User: The target is a DinB family protein from Chitinophagaceae.
Target sequence: MRGGSRTFKHQKREPMNLDAYFQQLDQQEAEALQLADQLPPDLPAPAEGRWSPLQELEHICLTEALVRKVLRHPSDKRAGVPELFGNQRLEKLVVAGRKSPIEAPEYLHPKGRLATAADFGHCFRAQRAELKEDLGSGRILPDDRTHPHPVLGELTIADWLYFLVQHTQRHLVSLRESLQTATSS
Starting nanobody sequence, the first template: QVQLVETGGGLVQAGGSLRLSCAASGNTFSIYGMGWYRQAPGKQRELVAAIIIPDITYYADSVQGRFTISRDNAKNAVYLQMNSLTPEDTAVYFCNAVEAPRGGASGYKKYWGQGTQVTVSS

Co-folded model of the target and the binder:
């Protein structure tokens, strides 16, 4: 068996396949932009204490911008392993558990800076392009350094990158539900 | 338990500057962020500035470019430099510290100082 073929090349040297991650970013970006374009422009919050779809889109941008700042910040802390959580566990905690009562911190609350879905599109495309540039240039290197997440504890750089996409996915699920409700008559 | 002590408030003329300081003491191991809120008479308390781990800052729109938050990690202290003050900045300023959720806790725990008065005269 050339079983070594699937395990040779020191395949555990890198915690993350960047080409696959870039494809995930592109696919999710296309989903987010399509969904934003389909939402009625003045759709209100679905309930008291909840965000409108446009506010939720702004929150996505605010959160991804914050995560990028975390990823660019230096850290001397190391996990010794490439992932403390991994993509599947983060999906379960963030997307599958999206009805958790933990509220976003106030600095991630929408402030009404997006007036339209097109404003979201401009912000989101620009931020995703900046993230890909940081990864491609090595300004963000997915090694075993860690930064603390306020809810999840210490995350490696790869864990933070997975959190970014899973957090956005959680909100895309919510926005799709809002679209379905708005198109029922 | 965390205790917060603010200093640096007072009376200043419009266009002037003040520097607020806040020191945290007690069990500070889990403090994720610190910041400043303010409350004017008859208004709700609003977030002014925050600094969170690793050193990410946030500013309310009304103070962006005029106020600067900083911290001293060794002292668990936070500072707010307030420049170009206007009468609309008059308020009681509260230091805030936020403890990250631990051990299955579902939310952040917030600690507050007693507040320091800032009065900006025209």
């Amino acid at each position: 068996m050339r079983g070594g073929s699937r395990t040779f090349k020191h395949q555990k040297r890198e915690p993350m396949n960047l080409d696959a991650y870039f494809q995930q970013l592109d696919q999710q970006e296309a989903e987010a932009l399509q969904l934003a374009d389909q939402l009625p422009p003045d759709l209100p919050a679905p309930a008291e204490g909840r965000w409108s779809p446009l506010q939720e889109l702004e929150h996505i941008c605010l959160t991804e911008a914050l995560v990028r700042k975390v990823l660019r910040h230096p850290s001397d802390k190391r996990a010794g392993v490439p992932e403390l959580f991994g993509n599947q566990r983060l999906e379960k905690l963030v997307v599958a558990g999206r009805k958790s009562p933990i509220e976003a911190p106030e600095y991630l609350h929408p402030k009404g800076r997006l007036a339209t879905a097109a404003d979201f599109g401009h912000c989101f495309r620009a931020q995703r392009a900046e993230l890909k540039e940081d990864l491609g240039s090595g300004r963000i290197l997915p090694d075993d350094r860690t930064h603390p997440h306020p809810v999840l504890g210490e995350l490696t750089i790869a864990d933070w990158l997975y959190f970014l996409v899973q957090h956005t996915q959680r909100h895309l699920v919510s926005l799709r539900e809002s679209l379905q409700t708005a198109t029922s008559s | 338990q965390v205790q917060l002590v603010e200093t640096g408030g007072g009376l200043v003329q419009a266009g002037g500057s003040l520097r607020l300081s806040c020191a945290a003491s007690g069990n500070t191991f889990s403090i994720y962020g610190m910041g400043w809120y303010r409350q004017a008479p008859g208004k709700q308390r609003e977030l002014v500035a925050a600094i969170i781990i690793p050193d990410i800052t946030y500013y309310a729109d009304s103070v962006q470019g005029r106020f600067t938050i900083s911290r001293d990690n060794a002292k668990n202290a936070v500072y707010l430099q307030m420049n170009s003050l206007t009468p609309e900045d008059t308020a009681v300023y509260f230091c805030n510290a936020v403890e990250a959720p631990r051990g299955g806790a579902s939310g952040y725990k917030k600690y507050w100082g007693q507040g320091t008065q800032v009065t900006v005269s025209s």
All structures and binding effects discussed here are computed, not measured, and may be wrong. Counting residues straight along each chain as shown, does the first design, I56V with Y58H, do anything to predicted binding at all?

Model: Yes, it is predicted to weaken it, so the starting sequence remains the template. Both positions are in CDR2. V56 still touches the target's L66, K69 and V70, as I56 does, and H58 still lies against the target's Y107, as Y58 does. The contact list therefore doesn't explain the drop. One possible reason is that valine offers less greasy surface than isoleucine, and histidine is more polar than tyrosine.

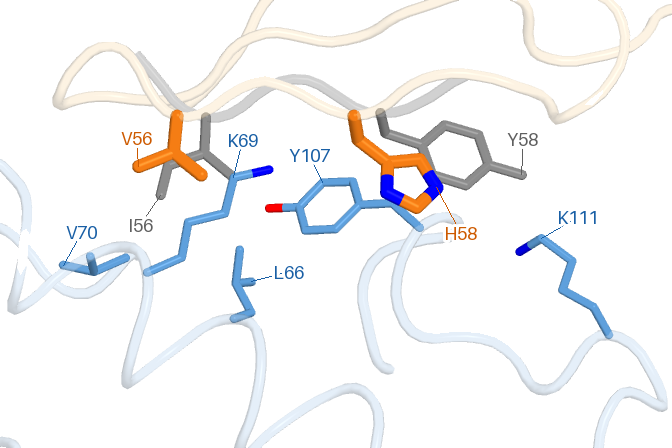
Close-up of I56V and Y58H, with the old side chains in gray, the new ones in orange and the target's L66, K69, V70, Y107 and K111 in blue. Here and below, any dashes link polar atoms that lie close in one sampled model; some don't hold up in repeat predictions, and the text doesn't count them.

User: Any predicted binding penalty from Y58F in CDR2 together with G107R in CDR3?

Model: None; the prediction is a bonus, and this design becomes the template. Y58 touches only the target's Y107, while F58 reaches L66 as well. G107 merely grazes the target's I102, and R107 makes no lasting contact. A fully apolar ring plausibly suits the leucine better, though the two mutations arrive together and the gain can't be assigned to either. The backbone of the binder's P54 also picks up an H-bond to the target's H73.

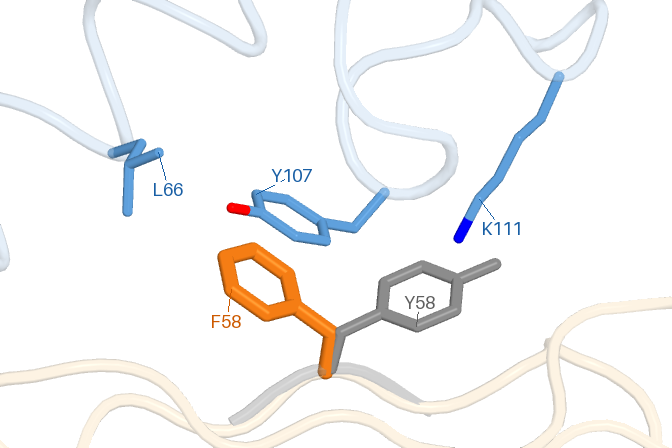
Close-up of Y58F beside the target's L66, Y107 and K111.

User: Does I53A with F58Y, both in CDR2, undermine what the template is predicted to do well?

Model: Yes, it undermines it badly, with a large predicted loss, and the template stays. I53 lies against the target's P148; A53 only brushes H147. Y58 keeps Y107 but gives up L66. Nearby, P54 loses both its contact and its backbone H-bond with H73, and I56 lets go of L66. The likely reason is lost apolar surface, since alanine is much smaller than isoleucine, but the pair can't be separated.

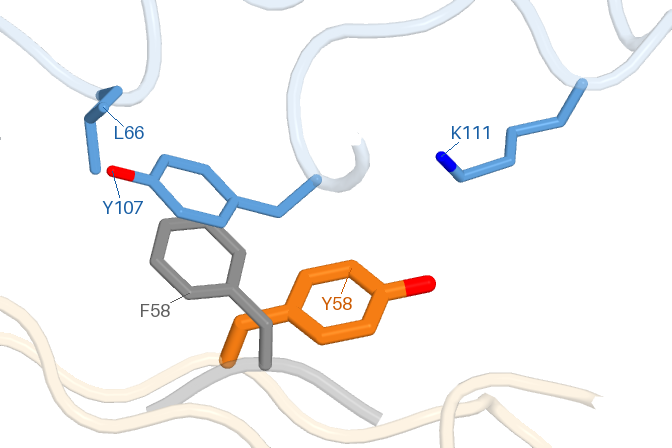
Close-up of F58Y beside the target's L66, Y107 and K111.

User: Would P101A, a single mutation in CDR3, be considered an affinity-maturing change?

Model: Yes, it is predicted to mature affinity, and it joins the template. The contacts don't say why. P101 touches the target's P150 and V151, whereas A101 keeps only V151, and a salt bridge between the binder's K110 and the target's E106 disappears too. On paper that is a loss. Perhaps the smaller side chain lets the loop settle better, but that is a guess.

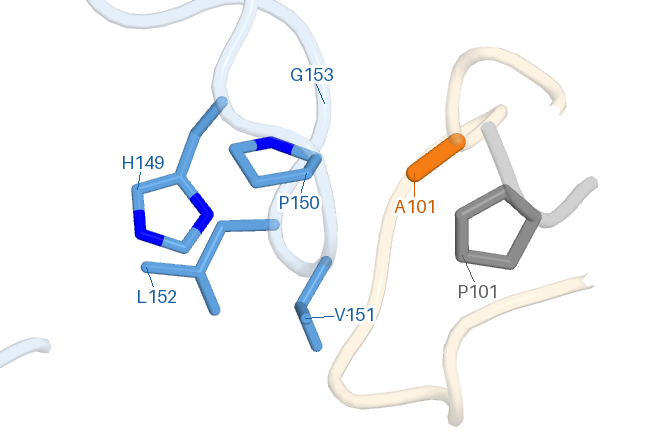
Close-up of P101A beside the target's H149, P150, V151, L152 and G153.

User: Does P54H in CDR2 plus S106P in CDR3 do anything to predicted binding?

Model: Yes, it is expected to strengthen it, and both mutations are carried forward. P54 touches the target's V70 and H73 and has a backbone H-bond to H73. H54 keeps those two neighbors, adds H147, and H-bonds to both histidines. S106 hardly meets V151, while P106 rests against L93 and L152. Histidine can combine ring contact with H-bonding, and proline gives the two leucines an apolar partner. Either could be behind the gain, or both.

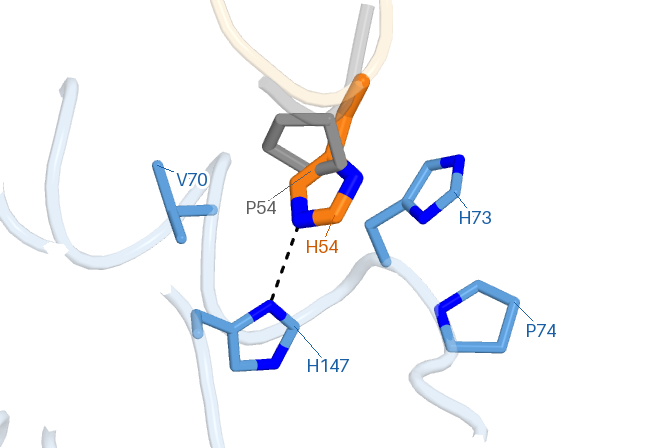
Close-up of P54H beside the target's V70, H73, P74 and H147.

User: Any predicted penalty from H54S in CDR2 with E99I in CDR3?

Model: Yes, a severe one, so the template is unchanged. S54 retains only H73, losing V70, H147 and both H-bonds. Position 99 grazes the target's P150 with either residue. Farther off, the framework residue Y37 loses its H-bond and contact with the target's E106. Serine is probably too small to replace the histidine ring, though E99I may contribute.

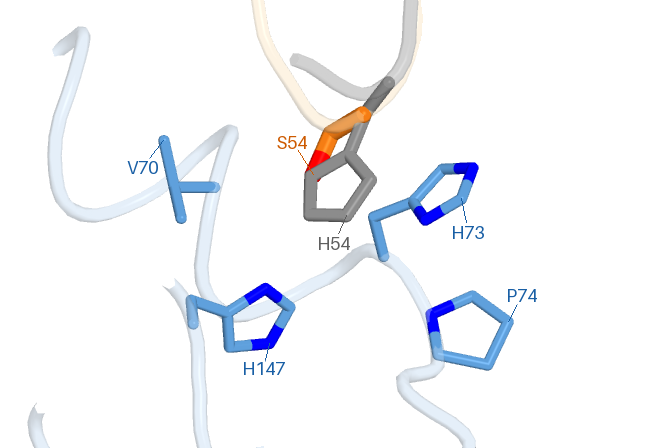
Close-up of H54S beside the target's V70, H73, P74 and H147.

User: Does A100W in CDR3 undermine what the template does well in the predictions?

Model: No, it keeps pace, with predicted binding about the same, and the template stays. A100 only grazes the target's P150; W100 lies firmly against P150 and also touches P148 and G153. Meanwhile the neighboring A101 loses V151. The new aromatic contacts may simply be offset by that loss.

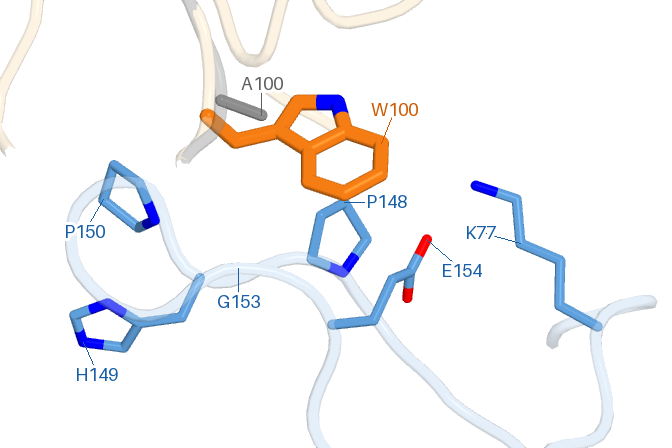
Close-up of A100W beside the target's K77, P148, H149, P150, G153 and E154.

User: Would Y32G in CDR1 with G104A in CDR3 be an affinity-maturing change?

Model: No, predicted affinity stays roughly flat, and the template is kept. That is surprising from the contacts: Y32 touches the target's P148, H149 and P150, and G32 holds none of them. The backbone H-bond from G104 to the target's R89 goes as well, as does one between A101 and P150. Either these contacts count for little in the prediction, or the two mutations offset each other.

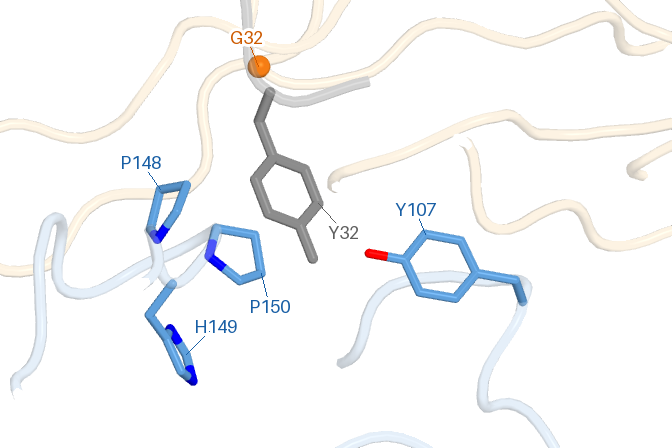
Close-up of Y32G beside the target's Y107, P148, H149 and P150.

User: Does I53L with F58Q, both in CDR2, do anything to predicted binding?

Model: Yes, it is predicted to weaken it greatly, so the template stands. L53 still meets the target's V70 and P148, and even gains a backbone H-bond to H73. Q58 keeps Y107 but loses L66, and H54 gives up V70 and its H-bond to H147. A polar amide is a poor match for a leucine, which makes F58Q a plausible culprit, not a proven one.

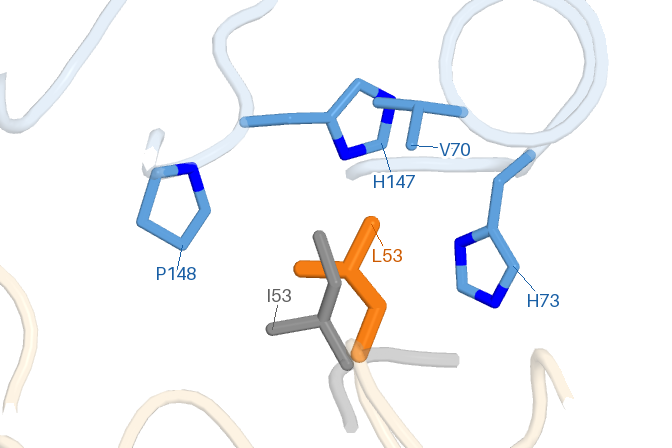
Close-up of I53L beside the target's V70, H73, H147 and P148.

User: Any predicted penalty from F29S in CDR1 with H54Y in CDR2?

Model: None, and no bonus either, so the template doesn't change. Position 29 has no lasting target contact before or after. Y54 still touches V70, H73 and H147 and keeps the H-bond to H147, losing only the one to H73. Tyrosine, like histidine, is an aromatic ring that can H-bond, which may be why it substitutes so evenly.

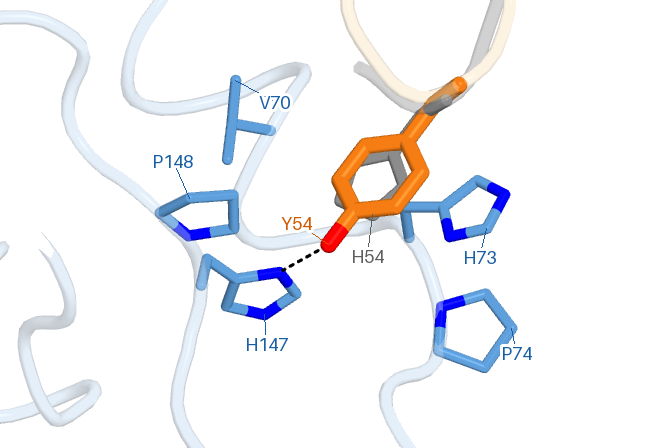
Close-up of H54Y beside the target's V70, H73, P74, H147 and P148.

User: Does Y32L in CDR1 with H54K in CDR2 undermine the template's predicted strengths?

Model: Yes, heavily, and the template is retained. L32 keeps the target's P148 and P150 but not H149. K54 keeps only H73, without V70, H147 or the H-bonds. The framework residue D61 also loses its salt bridge with the target's K111. A charged, flexible lysine is a likely poor stand-in for an aromatic ring here, although Y32L shares the blame in principle.

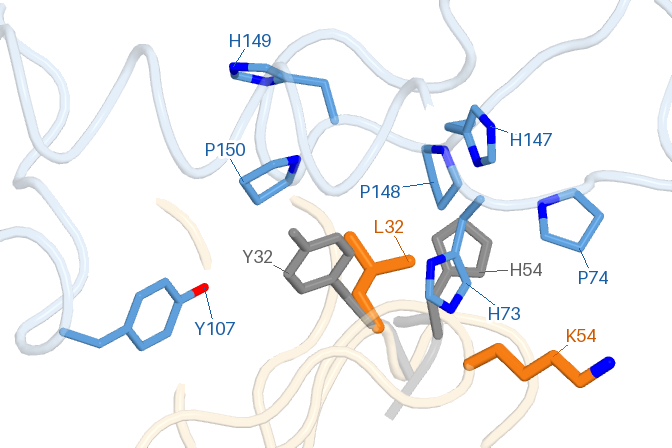
Close-up of Y32L and H54K beside the target's H73, P74, Y107, H147, P148, H149 and P150.

User: Would H54N in CDR2 with P106R in CDR3 count as affinity-maturing?

Model: No, it is predicted to erode affinity, and the template stays. N54 touches H73, H-bonds to H147 and bonds to the backbone of V70, but it has no ring to lay against V70. R106 finds new partners in the target's S100 and E103 while abandoning L93 and L152. The new polar bonds apparently don't make up for the lost apolar contact, whichever mutation matters more.

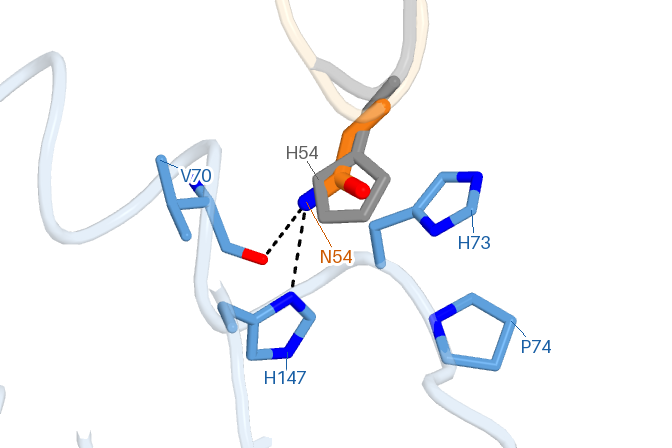
Close-up of H54N beside the target's V70, H73, P74 and H147.

User: Does G104P with R107Q, both in CDR3, do anything to predicted binding?

Model: Not really; it's neutral, and the template carries on. P104 only grazes the target's R89, without the backbone H-bond G104 has. Q107 keeps the same backbone H-bond with V151 that R107 makes. Because that bond doesn't involve the side chain, swapping arginine for glutamine plausibly costs little.

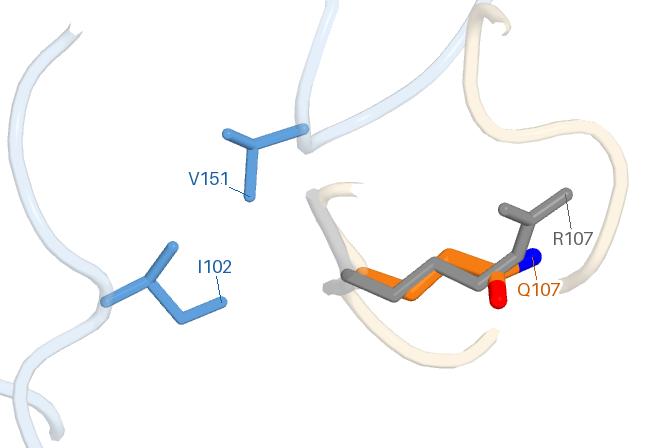
Close-up of R107Q beside the target's I102 and V151.

User: Any predicted penalty from Y108W in CDR3?

Model: None, and no bonus, so the template holds. W108 keeps all of Y108's neighbors, the target's I102, P105, P150 and V151, and adds an H-bond to the backbone of E103. Against that, K110 loses its salt bridge with E106 and R107 its backbone H-bond with V151. Gains and losses may cancel; either large aromatic ring seems to suit this apolar spot.

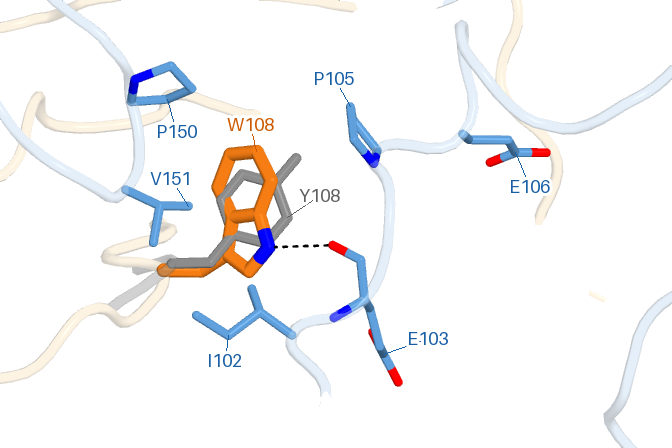
Close-up of Y108W beside the target's I102, E103, P105, E106, P150 and V151.

User: Does A101V in CDR3 undermine what the template is predicted to do well?

Model: Yes, it undermines it, and the template keeps A101. V101 retains the backbone H-bond with the target's P150 but loses contact with V151 and L152. P106 also lets go of L93, and D61 loses its salt bridge with K111. Valine is bulkier than alanine, so there may be little spare room here.

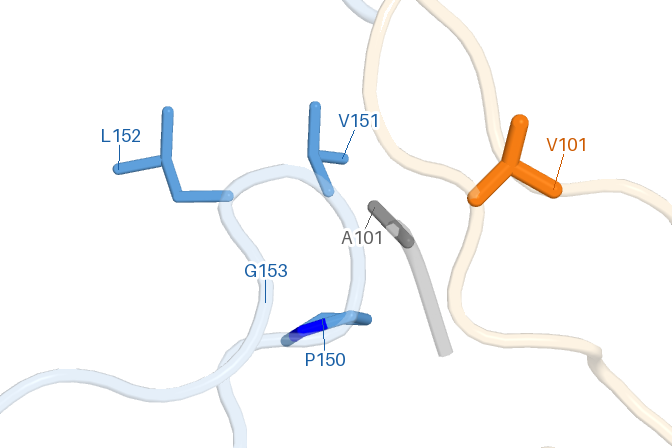
Close-up of A101V beside the target's P150, V151, L152 and G153.

User: Would I56Y in CDR2 with E99W in CDR3 be an affinity-maturing change?

Model: No, predicted affinity erodes, and the template is unchanged. Y56 gains an H-bond to the backbone of the target's K69 and still touches K69 and V70, but it loses L66. W99 only skims P150, as E99 does. Swapping a purely greasy side chain for a larger, more polar one probably fits this patch less well, though E99W can't be ruled out.

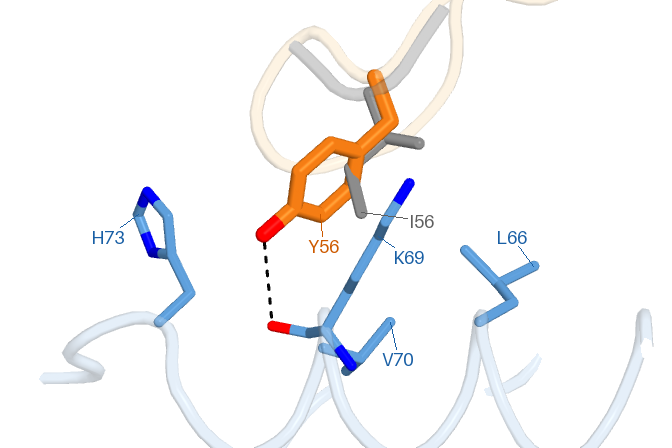
Close-up of I56Y beside the target's L66, K69, V70 and H73.

User: Does A50I in CDR2 do anything to predicted binding?

Model: Not really; it's neutral, so the template stays as it is. I50 lies against the target's Y107, which A50 only grazes. Elsewhere, Y32 loses H149 and Y108 loses I102, which may offset the extra apolar contact.

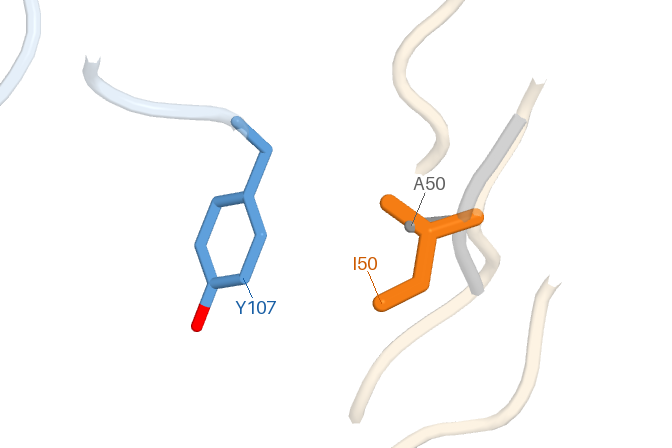
Close-up of A50I beside the target's Y107.

User: Which design comes out best overall?

Model: The template carrying P54H, Y58F, P101A, S106P and G107R. It is predicted to be far better than the starting sequence, with a confidently modelled interface.
Best design sequence: QVQLVETGGGLVQAGGSLRLSCAASGNTFSIYGMGWYRQAPGKQRELVAAIIIHDITFYADSVQGRFTISRDNAKNAVYLQMNSLTPEDTAVYFCNAVEAARGGAPRYKKYWGQGTQVTVSS

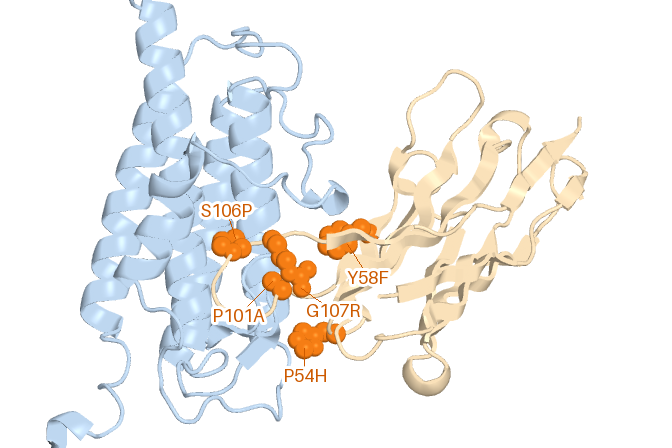
The whole complex, with the target in pale blue, the binder in pale orange and the side chains that differ from the start as orange spheres.

User: So what does this target want from a binder?

Model: The predictions favor a greasy CDR2. Keep isoleucine at 53 and 56, facing V70 and P148, and L66, K69 and V70. Keep phenylalanine at 58, against L66 and Y107; tyrosine, histidine and glutamine there all appear in weaker designs, though always with a second mutation. At 54, favor an aromatic ring that can H-bond beside H73 and H147: histidine, or apparently tyrosine. Serine, asparagine and lysine all sit in losing pairs.

In CDR3, keep 101 small. That lesson is the cleanest, since alanine beats both proline and valine in single changes. Proline at 106 suits L93 and L152, and arginine looks worse, but both results come from pairs. Positions 50, 100 and 108 tolerate larger apolar or aromatic side chains without predicted gain, and 32 seems forgiving of glycine.

Avoid trading apolar contact for polar bonds in these patches, and don't judge by contacts alone: several new ones bring no predicted benefit. The charged pairs, D61 with K111 and R113, and K110 with E106, are never mutated directly, so their worth remains open.